# Fitting a minibinder to the strands and loops of HupJ

This site on the hydrogenase expression/formation protein HupJ of Bradyrhizobium diazoefficiens poses a mixed chemical problem. Its strands offer backbone groups and small polar side chains that need hydrogen-bond partners once water is displaced, while the neighbouring helix and loops carry nonpolar groups. A 71-residue minibinder must accommodate both. Every structure and binding outcome here is a computational prediction, not a measurement.

Target sequence: MTGSAPNPDADAVAWGDLLAGSYREIGERAMRDLPIYNDALGVEAVGFRAFNGTIVGIMVTPWFMNVVLPASAVAQATSGATARIRFPAGDIEFTISEVGQIGRIASCSLFSPMFQFADMDAARATAEAALAELMLPADSEEAVRRREPATTPIDRRNFLRGTLTERRG

Starting binder: ERERIPLEALRNANLIMYFYDDPSEPDDDSVKAFLIMRYNDDGGEYQERHLFVRIRKDEDGKPYLEVLEER

Co-folded model of the target and the binder:
């Protein structure tokens, strides 16, 4: 993509779809026979959008749900290295890897394994809620309301909040 | 010579995998991952290993992880 008409959200969706294709291939080549593979799920890029001059979205697979971004700006990082990325909800630690023709990506694990999800509708709904939580500034009126018990799927799990606060360096 | 992580160990652990390709080995089409492996050992103590692994299949087609490096 060399600077065609500015539609950065469409570019983000396209990037997520390319990455999903890579994970489908990995699933068929390697992951389908592992005990962590949830046969009720498939690979889907969820909520990919323009973010802070780059792209963010959530990748759902039969064995993980991750927040992902391209990491081209993280020069010289080897696979397994970490980087901290700022979101409206707080700073999150990401793990860097390089995926085939996609290039360098940053990934943060939300769920691994995925057996609590009975189908893609459930997984997608959770991914959408997690992304919304990530984009909600920590001091906003809605963020304060969401911290109250059992009012959103994310709050019931507490996983995202632990990720946001425990990994600050 | 390289450690193999068998299916039994995979069933008893939490596995977080970040797939990667090694450009220095362009002819190696195996699936590789940086793995965070979390489990309780036989004494009930929490353990966490950080491993670079290759996903392989044995002669029966059963998957296992071959450890390339531990970080």
């Amino acid at each position: 993509m060399t600077g065609s008409a500015p539609n950065p959200d469409a570019d983000a969706v396209a990037w997520g779809d390319l990455l999903a294709g890579s994970y489908r291939e990995i699933g068929e080549r390697a992951m389908r026979d592992l005990p962590i593979y949830n046969d009720a799920l498939g690979v889907e890029a969820v909520g990919f959008r323009a973010f802070n001059g780059t792209i963010v979205g959530i990748m759902v697979t039969p064995w993980f749900m991750n927040v992902v971004l391209p990491a081209s700006a993280v020069a010289q990082a080897t696979s397994g290295a970490t980087a901290r990325i700022r979101f409206p909800a707080g700073d999150i630690e990401f793990t860097i890897s390089e995926v085939g023709q996609i290039g360098r990506i940053a990934s943060c694990s939300l769920f691994s394994p995925m057996f609590q999800f009975a189908d893609m509708d459930a997984a997608r709904a959770t991914a959408e809620a997690a992304l919304a939580e990530l984009m909600l500034p920590a001091d906003s009126e809605e963020a304060v309301r969401r911290r109250e018990p059992a009012t959103t799927p994310i709050d019931r799990r507490n996983f995202l909040r632990g990720t946001l606060t425990e990994r600050r360096g | 010579e390289r450690e193999r992580i068998p299916l039994e160990a995979l069933r008893n652990a939490n596995l977080i995998m970040y797939f990667y390709d090694d450009p220095s080995e362009p002819d190696d089409d195996s699936v590789k991952a940086f793995l965070i492996m979390r489990y309780n050992d036989d004494g009930g103590e929490y353990q966490e290993r950080h491993l670079f692994v290759r996903i392989r299949k044995d002669e029966d087609g059963k998957p296992y992880l071959e450890v390339l490096e531990e970080r």

Each variant is made from, and compared with, the best design so far, called the parent.

## 1. Y18H, E25D and N40D

Predicted binding after these replacements is greatly reduced. In binder strand 2, His18 keeps the tyrosine's contacts with target Thr95 and Ser107, and binder Asp40 gains a salt bridge to target Arg167. However, the binder shifts, losing contacts with target Pro35, Ile36 and Ser112. The starting design remains the parent.

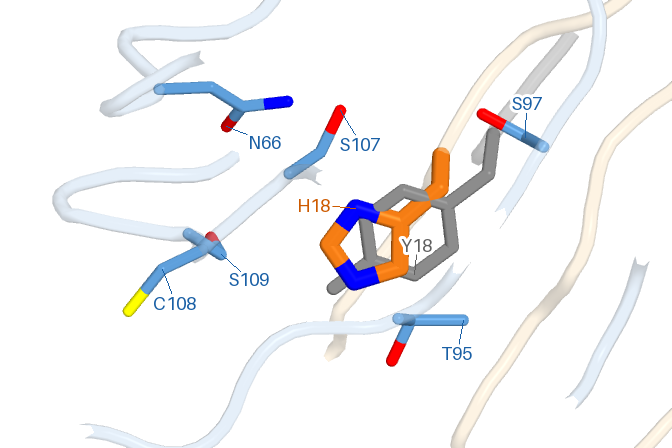
Y18H near target Thr95 and Ser107, with the old side chain gray, the new one orange and target residues blue. These views use one predicted model apiece and draw its polar contacts as dashes; only those that persist from model to model count as bonds in the text.

## 2. F19Y and P63N

Relative to the parent, this pair makes the modelled interaction much weaker. Binder Phe19, in strand 2, sits among target Tyr23, Ile26, Met31 and Trp63. The tyrosine instead meets target Ser79, Ser97 and Glu98 in a shifted pose. Its hydroxyl may suit the nonpolar cluster poorly, although binder Asn63, newly hydrogen-bonded to target Ala30 and Asp33, could also contribute.

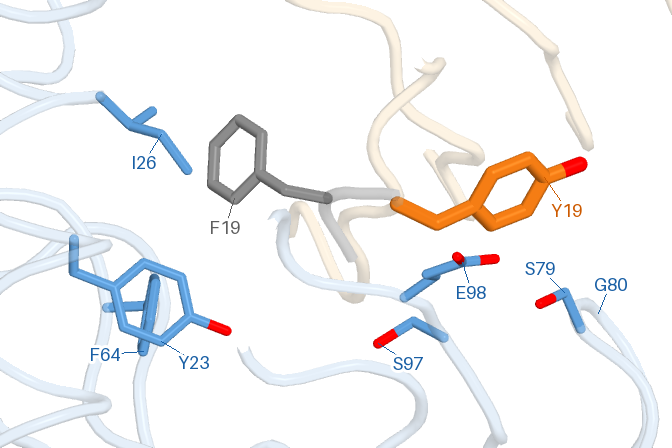
F19Y with target Tyr23, Ile26, Ser79 and Glu98.

## 3. L7A

The L7A mutant should bind more avidly than the parent. Alanine in binder helix 1 still touches target Pro35, while binder Leu10 now reaches target Ile36 and binder Leu15 pairs backbones with target Ser112. The smaller side chain plausibly lets the helix settle against the target loop. L7A is carried forward.

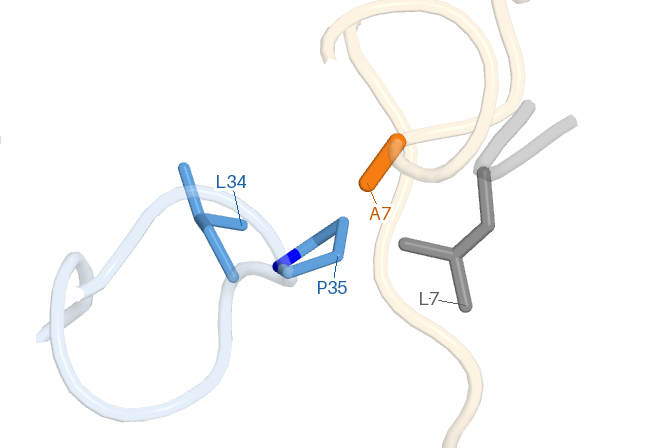
L7A beside target Leu34 and Pro35.

## 4. R11V, A13V and V31I

Bearing these replacements, the binder is predicted to bind far less strongly. Its Val11 adds target Ile36 and Phe115 to the arginine's Pro35 contact. In binder strand 3, however, Ile31 loses the valine's contact with target Ile26, and backbone pairing with target Ser112 disappears. No single cause is isolated.

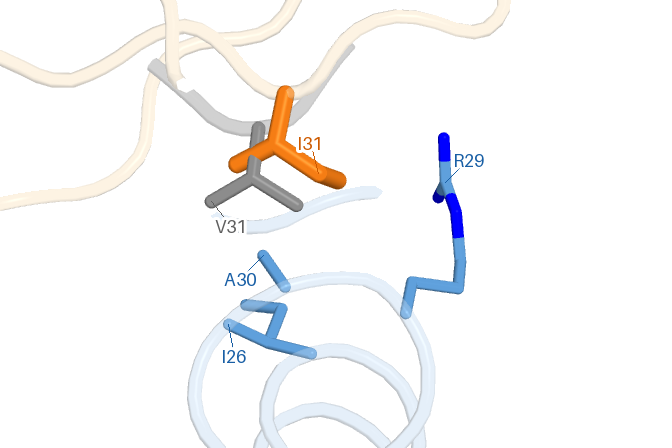
V31I beside target Ile26, Arg29 and Ala30.

## 5. R11F, L15Q and Y18W

Computed binding after these changes is reduced. The pose shifts, and binder Trp18 occupies the cluster around target Met31, Trp63 and Phe64, away from the strands that tyrosine covered. Binder Gln15 gives up the leucine's contacts with target Ile36 and Ser112. The large indole may favor a different, poorer docking arrangement.

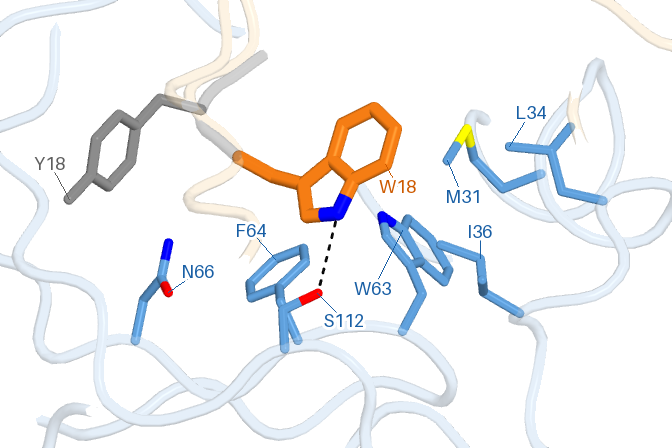
Y18W with target Met31, Trp63 and Phe64.

## 6. A7L, A13L and F34Q

These replacements make the predicted interaction much weaker than the parent's. Restored binder Leu7 touches target Leu34 and Pro35, but binder Leu10 and Leu15 both lose target Ile36. Binder positions 13 and 34 only graze HupJ before and after. This agrees with variant 3, where alanine is preferred.

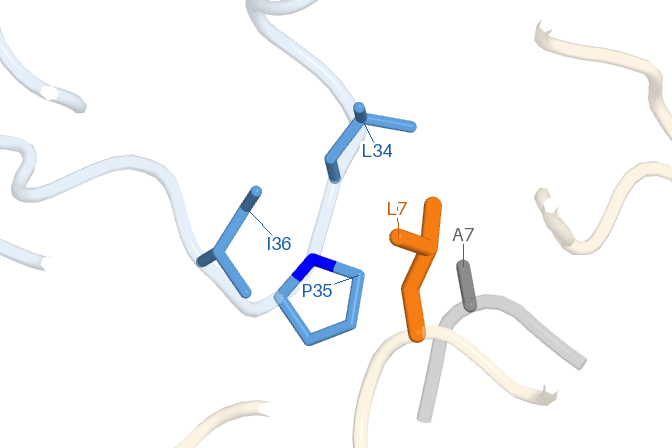
A7L beside target Leu34, Pro35 and Ile36.

## 7. E8I, Y18T and D21S

This mutant should bind far less avidly than the parent. Binder Thr18 touches only target Ser97, whereas tyrosine spans target Thr95, Ser107 and Cys108. Binder Ser21 loses the aspartate's backbone pairing with target Glu98, while binder Ile8 simply retains target Pro35. A loosened strand 2 is a likely explanation.

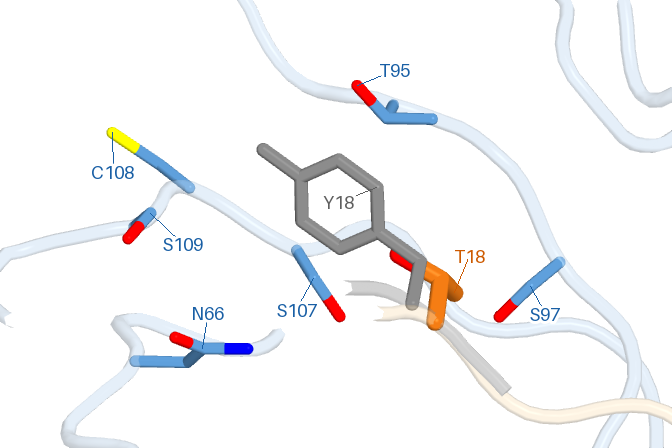
Y18T near target Thr95, Ser97 and Ser107.

## 8. M17W and F19Q

With this pair, the binder is expected to bind less strongly. Its Trp17 adds target Ile36 and Trp63 to the methionine's contacts. Its Gln19 hydrogen-bonds to target Trp63 but loses the phenylalanine's packing against Met31 and Phe64. Placing an amide in this nonpolar cluster may cost more than the tryptophan recovers.

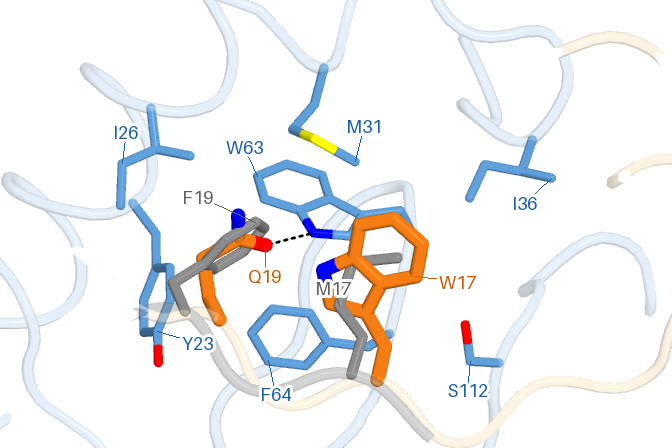
F19Q and M17W with target Met31, Trp63 and Phe64.

## 9. Y18L, I55M and P63Y

Predicted binding after these replacements falls sharply. In the parent, binder Tyr18 covers the target strands, and binder Ile55 and Pro63 rest against target Leu34. The variant cannot be placed reliably on HupJ, so contacts cannot explain the loss.

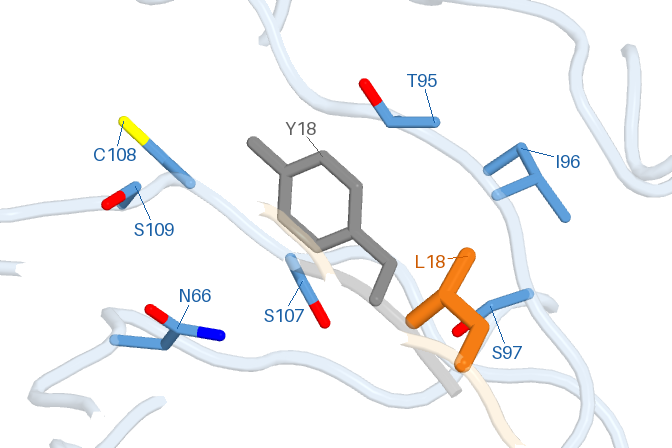
Y18L with target Thr95, Ser107 and Cys108.

## 10. V31Y and F52Q

Relative to the parent, this pair makes the computed interaction much weaker. Binder Tyr31 keeps the valine's neighbours and adds a hydrogen bond to target Glu25, while binder Gln52 loses a marginal contact with target Ser79. Helix 1 of the binder rearranges its contacts, but no clear cause emerges.

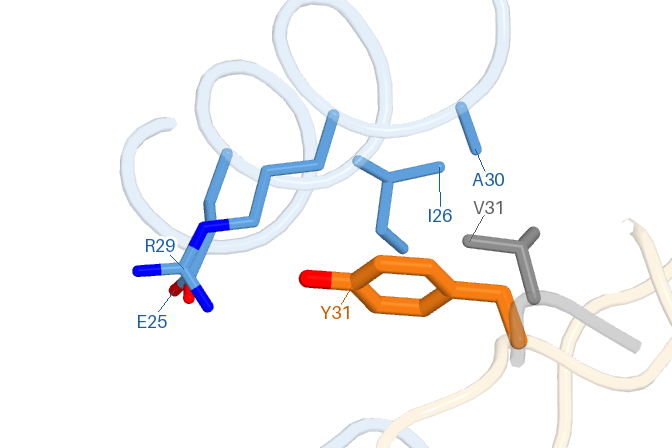
V31Y beside target Glu25, Ile26, Arg29 and Ala30.

## 11. F19V, S30M and F34H

This mutant should bind much less avidly than the parent. Binder Val19 retains only Ile26 of the target's nonpolar cluster, and the pose shifts. Binder Met30 gains target Arg29, while binder His34 has no lasting partner. Valine is probably too short to replace the ring.

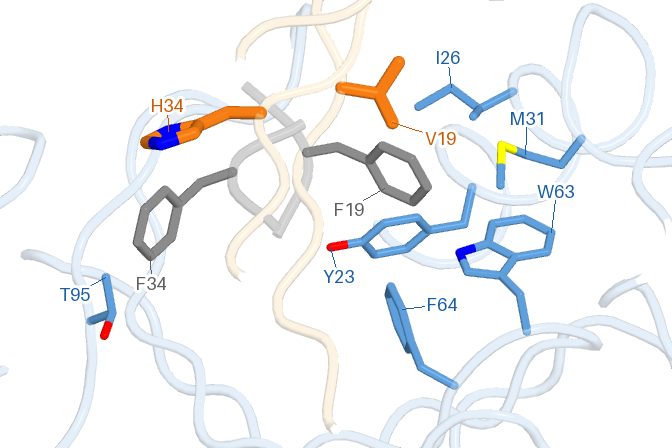
F19V and F34H with target Ile26, Trp63 and Thr95.

## 12. E8W and F52L

Carrying these replacements, the binder is predicted to bind far less strongly. Its Glu8 touches target Pro35 and its Phe52 brushes target Ser79, but neither successor makes a stable contact. Backbone pairing with target Ser112 also goes. Added bulk need not become added interface.

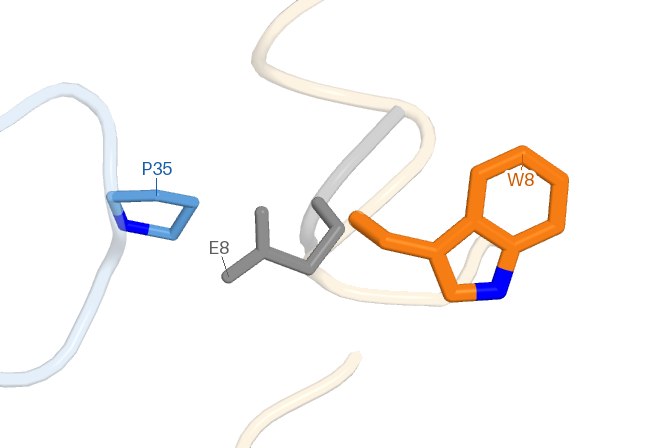
E8W with target Pro35.

## 13. N14E and Y18H

Modelled binding after this pair is slightly improved. Binder His18 keeps target Thr95 and Ser107, exchanging the tyrosine's hydrogen bond to target Ser109 for one to Ser107. A polar ring plausibly suits these hydroxyl-bearing residues. Binder Glu14, like the asparagine, only skims target Ser112. Y18H also appears in the much poorer variant 1, so context seems to matter. Both replacements join L7A in the parent.

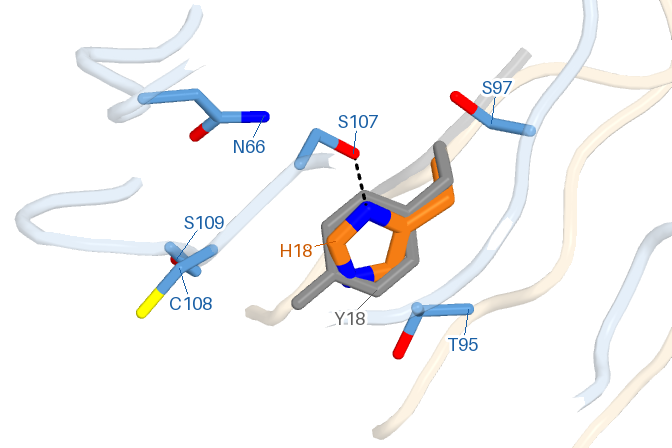
Y18H near target Thr95, Ser107 and Ser109.

## 14. R11V, Y20F and A33M

These replacements make the predicted interaction stronger than the parent's. Binder Phe20, in strand 2, settles against target Ser79, Gly80 and Ser97, whereas tyrosine makes only glancing contact. Losing the hydroxyl may permit a closer fit. Binder Val11 adds target Phe115, and binder Met33 stays off the interface. Credit cannot be divided, and all three are carried forward.

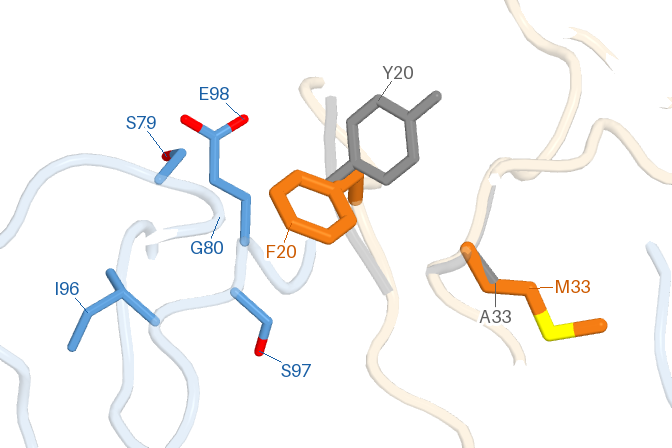
Y20F and A33M with target Ser79, Gly80 and Ser97.

## 15. E14D, F20T and P23S

This mutant should bind about as well as the parent. Binder Thr20 trades some ring packing for hydrogen bonds to target Ser79 and Glu98. Binder Asp14 swaps contact with target Arg157 for a salt bridge to Arg161, and binder Ser23 loses the proline's contacts with target Gly100 and Gln101. Gains and losses may cancel, and the parent stays.

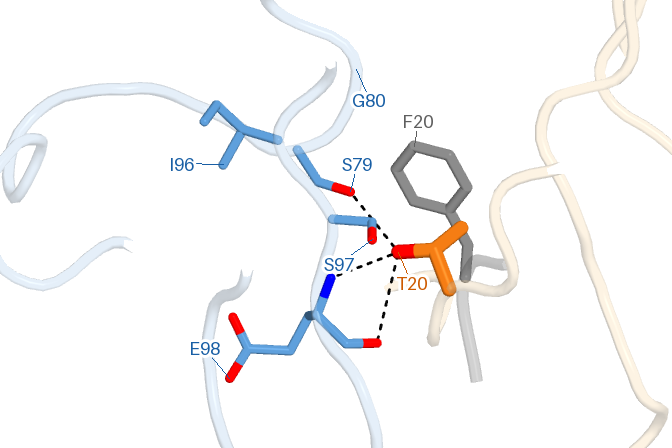
F20T near target Ser79, Ser97 and Glu98.

## What HupJ asks of a binder

Variant 14 is the overall best, with far better predicted binding than the start. It carries L7A, R11V, N14E, Y18H, Y20F and A33M.

Final sequence: ERERIPAEALVNAELIMHFFDDPSEPDDDSVKMFLIMRYNDDGGEYQERHLFVRIRKDEDGKPYLEVLEER

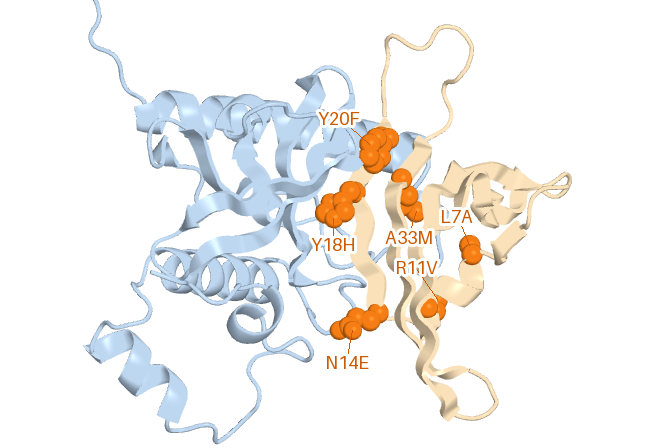
The final complex, with the target pale blue, the binder pale orange and side chains that differ from the start as orange spheres.

The predictions favor an interface built on binder strand 2, whose backbone pairs with target Glu98, Gly100 and Ser112. Nonpolar binder Met17 and Phe19 fill the cluster around target Met31, Trp63 and Phe64. Binder position 18 suits histidine or tyrosine, and position 20 accepts phenylalanine or, alongside other changes, threonine.

Around this strand, the models favor a small binder Ala7 against target Pro35, with binder Leu10 and Leu15 covering target Ile36, and compact binder Val31 on the target helix. They disfavor leucine at binder position 7 and, though only tested in combinations, polar or shortened side chains at 19 and larger ones at 31.